Engineer: Which surface of the target does this minibinder cover?

Analyst: The target is a flavodoxin-like domain-containing protein from Actinomycetota. The binder lies across one of its helices, the exposed edge of the neighbouring strand and the nearby loops. Every structure and binding effect discussed here is a computed prediction, with nothing measured.

Engineer: The target sequence is: MINVAVIYYSETGSIKGLAAAAAEGATTAGADVRLLSAEDASNDDMEWADVVLFGTPSHYGTIAAGLKTYIDSTGDLWRAGKLAGKVYGAFVSSASTHGGQETTLTNFTTIFTHWGGIIVPPGFTAPVPLVEQMQSGNPHGAGHVAGFGNPPTEFALDAARHQALRAVKVAARLTFDATSAQ

The starting binder is: MSEKDRELYESLSPNDKALFDRFVRRAKKAGVPEELAIRNASKHLKFLLSNPGESVTFHTSKDD

Structure prediction before any mutation:
Amino acid sequence: MINVAVIYYSETGSIKGLAAAAAEGATTAGADVRLLSAEDASNDDMEWADVVLFGTPSHYGTIAAGLKTYIDSTGDLWRAGKLAGKVYGAFVSSASTHGGQETTLTNFTTIFTHWGGIIVPPGFTAPVPLVEQMQSGNPHGAGHVAGFGNPPTEFALDAARHQALRAVKVAARLTFDATSAQ
Amino acid sequence: MSEKDRELYESLSPNDKALFDRFVRRAKKAGVPEELAIRNASKHLKFLLSNPGESVTFHTSKDD
């Protein structure tokens, strides 16, 4: 059994939709899922998870303050070595096409690197034509350009589902190998 | 299907019913027991209809 925490920050509901799709994708892969707002998430949820997926709007090209507050609260877990070896990924929204989705997602990889995490982005690996993924997708993490509150497209929702499913499958392989090594 | 899950389903718009049905179908294809697939679909739709900042847990086996 793989445990997944989907931890999101959403003011207008765009990330809420992507987070629900990520939870669906993880559930489809057979995981138990805690779908948590950043306000509700605890360090116990982080410790419980084999996979942690973070969702944020891009605020000036970076992680929204509400989610970063949660992330900064995990210092005791980091010092205890309890964040290492987990699978991590992130998904994002922005108001504009060039609203900093890549910079926000790349910032997460620096965080995950400090934790000693295993980073699993979606890449261009969904079961849809490659050209469509290149035109509309984001290999760093599922993304949605919301404008002034437009809901996620079906393509963005499918990308979040796929990203979560892929993360669970990778974690399952790592959990099996770790059990075998010990 | 629980009475609460049926009441939720019957209250959904046609588009939301389609989302519910798709969720159940996908979960069952992945081997999730039908009872859990329906319960998780109800939680999924409730989450989408709720205020921002909600939290919810999905289970894929009956082991607690």

The first round tries L48Y, in the binder's third helix. What happens?

Analyst: The modelled interface deteriorates sharply. Binder Leu48 rests against Ala20 on the target helix, and with tyrosine there is no reliable placement for the binder. A long, rigid ring probably fits poorly where the helices approach so closely. The starting design remains the current lead.

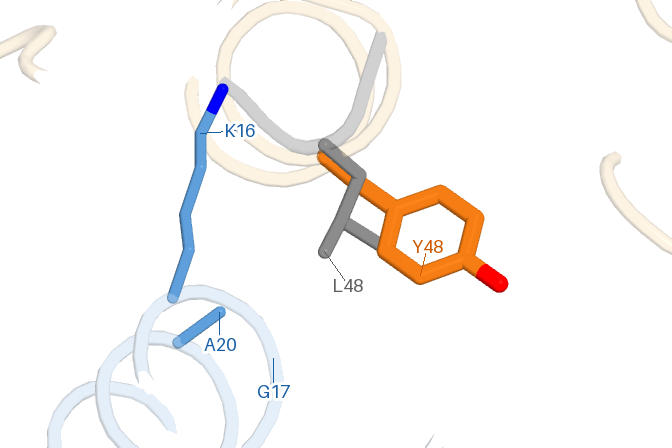
L48Y beside target Lys16, Gly17 and Ala20, with the old side chain gray, the new one orange and target residues blue. Each close-up shows one of several predicted models, with close polar atoms joined by dashes; the discussion ignores those that don't recur across predictions.

Engineer: What about N51G, in the loop after that helix?

Analyst: It is predicted to be beneficial, and the variant becomes the current lead. Binder Asn51 hydrogen-bonds to target Lys16 through its backbone, and glycine keeps that bond. Elsewhere, binder Arg22 loses a salt bridge to target Glu154, but also its closeness to the like-charged target Arg161. Those changes don't clearly explain the gain; glycine may simply let the loop turn with less strain.

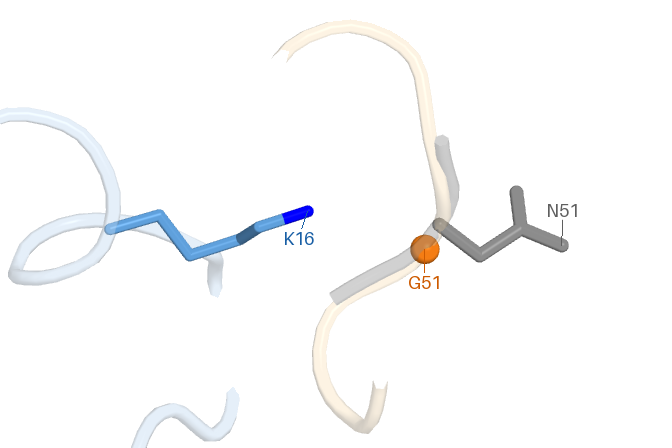
N51G with target Lys16.

Engineer: With Gly51 carried forward, how does V56I fare in the binder's strand?

Analyst: The modelled interface deteriorates. Binder Val56 pairs backbone to backbone with target Leu35 and packs against it. Isoleucine does both too, so the contacts leave the loss unexplained, though the extra carbon may be awkward to accommodate.

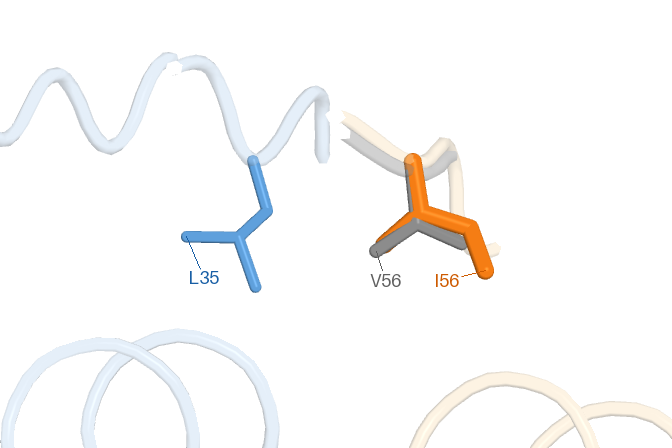
V56I with target Leu35.

Engineer: And V56F at the same position?

Analyst: This is also predicted to be deleterious. The backbone bond to target Leu35 survives, but the packing goes. Further along, binder Phe58 loses contact with target Val33, and binder Thr60 loses its hydrogen bond to the backbone of target Gly30. The ring seems to disturb how the whole strand sits.

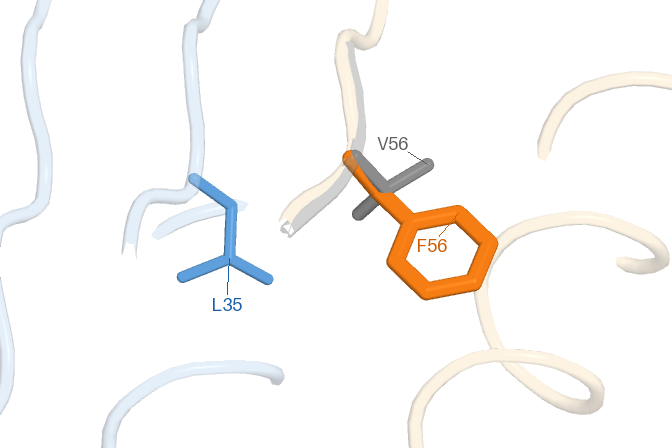
V56F with target Leu35.

Engineer: What does S55D do, just before the strand?

Analyst: The prediction is strongly deleterious. Binder Ser55 lies against target Leu36 and Asp40, hydrogen-bonding to Asp40 and to the backbone of target Ser37. The aspartate variant has no dependable modelled position. It probably suffers from trading a hydroxyl, which can donate a hydrogen bond, for a negative charge beside another carboxylate.

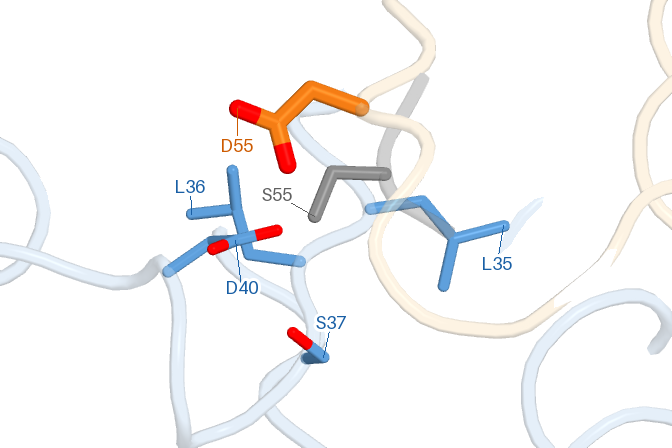
S55D among target Leu35, Leu36, Ser37 and Asp40.

Engineer: How does the binder take S50V, early in that loop?

Analyst: Its modelled interface deteriorates. Binder Ser50 bonds to target Lys16 through both backbone and side chain. Valine has no hydroxyl and keeps only the backbone bond, which likely leaves the lysine's charge less well satisfied.

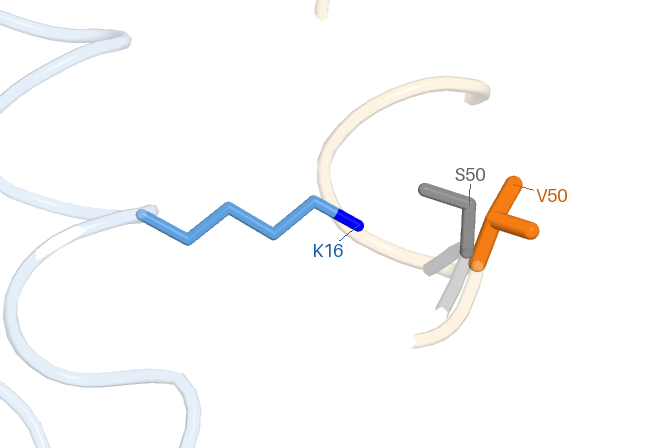
S50V with target Lys16.

Engineer: Back in the third helix, what comes of L48P?

Analyst: A large deterioration is predicted. In place of binder Leu48's contact with target Ala20, there is no trustworthy arrangement of the complex. Proline lacks the amide hydrogen a helix needs and may distort it. Together with the tyrosine result, this suggests the site needs both a regular helix and a side chain of about leucine's shape.

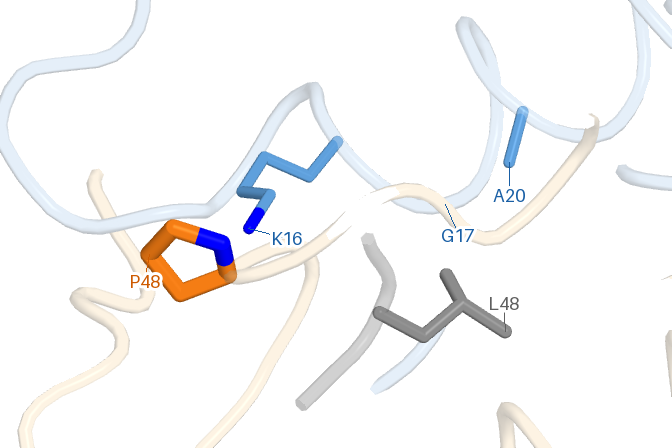
L48P laid onto the earlier design's pose, near target Lys16, Gly17 and Ala20.

Engineer: What is the outcome for V56A?

Analyst: It is predicted to be deleterious. Alanine retains the backbone pairing with target Leu35 but no longer packs against it. Binder Thr57 picks up a contact with target Arg34, apparently too little to compensate. So a smaller side chain loses ground here, as the larger ones do.

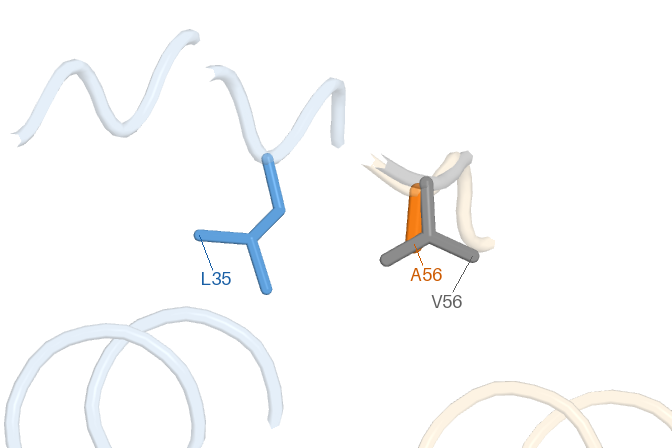
V56A with target Leu35.

Engineer: What about E54Q, in the binder's loop?

Analyst: The predicted effect is neutral, so the current lead stays. Binder Glu54 hydrogen-bonds to target Tyr8 through its backbone, and glutamine does the same. That probably explains why removing the charge matters so little.

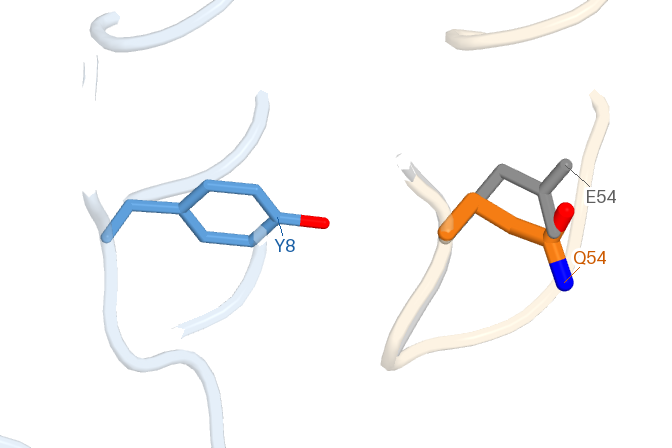
E54Q with target Tyr8.

Engineer: And P52A, in the same loop?

Analyst: The modelled interface is essentially unchanged, and the substitution is not kept. Binder Pro52 only grazes target Ser10, Glu11 and Lys16, while alanine brushes Ser10 and Lys16. Binder Phe58 gains contact with target Thr27, and binder Thr60 bonds to the backbone of target Ala31, without a net benefit. The proline ring appears dispensable.

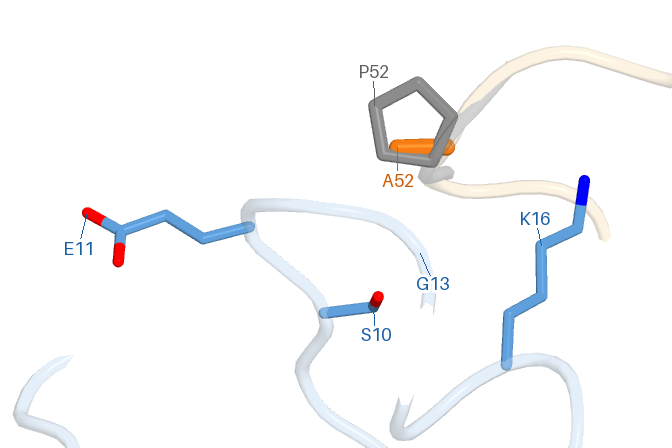
P52A near target Ser10, Glu11, Gly13 and Lys16.

Engineer: What happens with V56G?

Analyst: The modelled interface deteriorates severely. Binder Val56's pairing and packing with target Leu35 give way to a complex that cannot be placed with any certainty. Glycine offers no side chain and makes a strand more flexible. Across the four replacements, valine's modest size and strand-favoring branch seem the best combination.

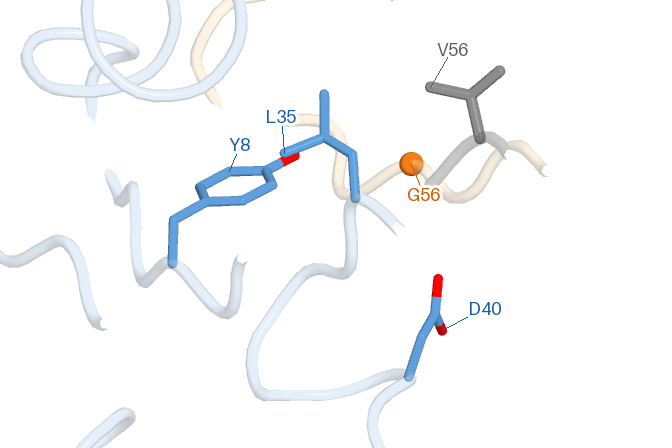
V56G laid onto the earlier design's pose, near target Tyr8, Leu35 and Asp40.

Engineer: Further along the strand, how does F58D do?

Analyst: It is predicted to be highly deleterious. Binder Phe58 packs against target Ala23, Val33 and Leu35, between helix and strand, and pairs its backbone with Val33. With aspartate, no convincing binding mode emerges. The likely cause is losing a broad nonpolar ring and offering a charge to a greasy patch.

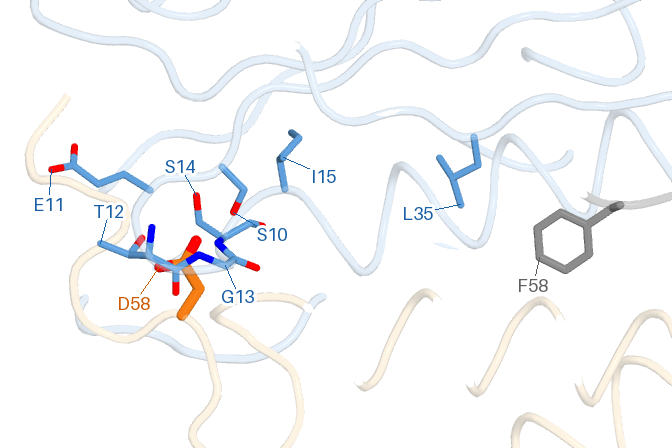
F58D laid onto the earlier design's pose, with target Ser10 through Ile15 and Leu35.

Engineer: In the binder's second helix, what does F23I do?

Analyst: The modelled interface improves greatly, making N51G+F23I the current lead. Binder Phe23 packs against target Glu24, and isoleucine keeps that contact, while binder His44 now reaches Glu24 too. The smaller side chain may let both binder helices settle around the glutamate, although one added contact hardly accounts for so large a gain.

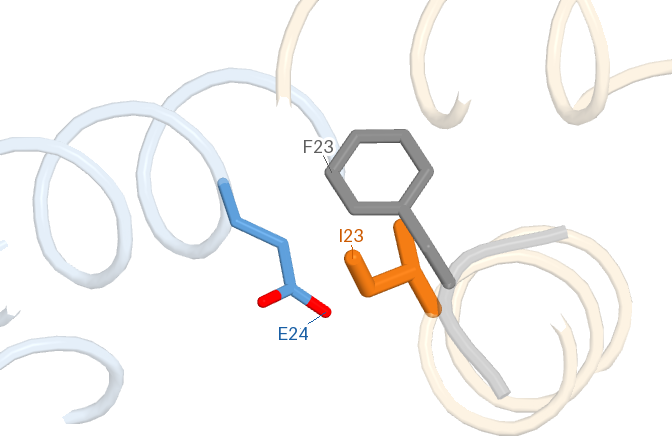
F23I with target Glu24.

Engineer: On that background, how does H44I fare in the third helix?

Analyst: This is predicted to be beneficial, and it joins the current lead. Binder His44 touches target Ala20 and Glu24; isoleucine touches only Glu24, and binder Phe58 gains contact with target Thr27. Glutamate has a nonpolar stem beneath its charged tip, which an aliphatic side chain may cover better than histidine does.

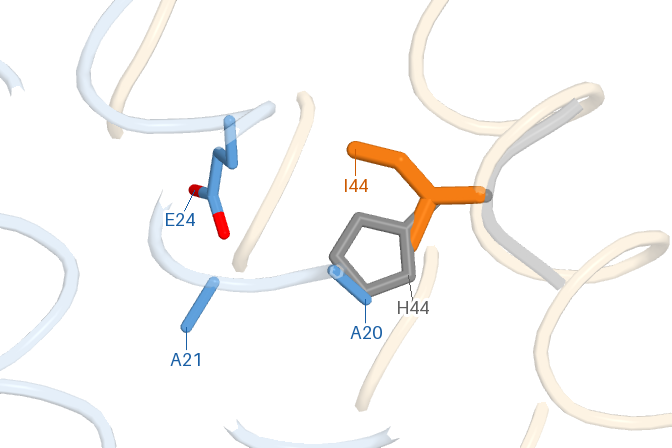
H44I near target Ala20, Ala21 and Glu24.

Engineer: What about V32A, in the loop after the second helix?

Analyst: The modelled interface deteriorates, so valine stays. Binder Val32 only skims target Thr27 and Thr28, and alanine makes no consistent contact with the target. So faint a contact is a thin explanation; valine may also support the binder's own fold.

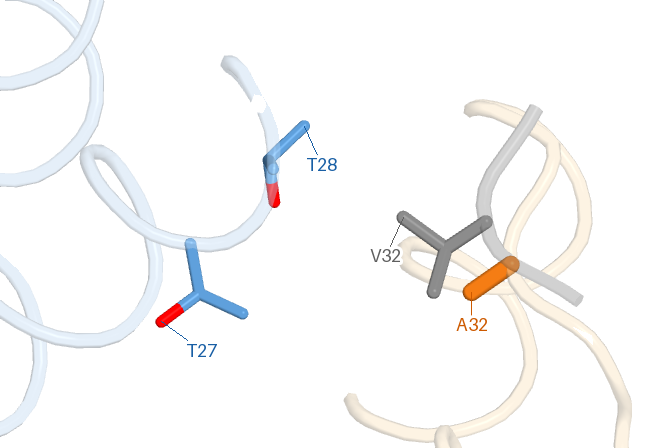
V32A near target Thr27 and Thr28.

Engineer: Which design comes out best overall?

Analyst: The one carrying F23I+H44I+N51G. It is predicted to be a large improvement on the start, with a confidently modelled interface.

Its sequence is: MSEKDRELYESLSPNDKALFDRIVRRAKKAGVPEELAIRNASKILKFLLSGPGESVTFHTSKDD

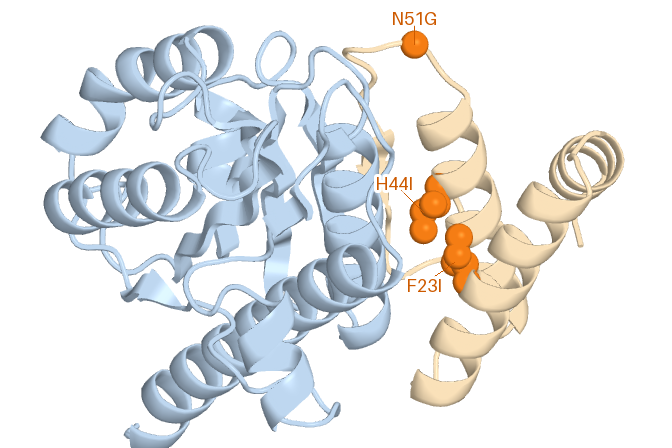
The whole final complex, with the target pale blue, the binder pale orange and the side chains that differ from the start as orange spheres.

Engineer: So what does this target want from a binder?

Analyst: Along the target helix, the predictions favor medium-sized aliphatic side chains: binder Ile23 and Ile44 against target Glu24, and binder Leu48 against target Ala20. Binder Arg26 forms a salt bridge with Glu24, and binder Phe47 covers target Tyr8, Lys16, Ala20 and Leu35, though neither binder residue is varied here.

At the target's strand edge, they favor backbone pairing through binder Val56 and Phe58. Valine is preferred even though its side-chain packing is no longer evident in the final model, while the phenylalanine covers the nonpolar patch between helix and strand.

In the binder's loop, they favor small hydroxyl side chains at Ser50 and Ser55, facing target Lys16 and Asp40 respectively, and glycine at position 51. Binder positions 52 and 54 tolerate the substitutions tried.

On the binder, the predictions argue against negative charge at 55 or 58, tyrosine or proline at 48, losing the hydroxyl at 50, trimming Val32, and making Val56 larger or smaller.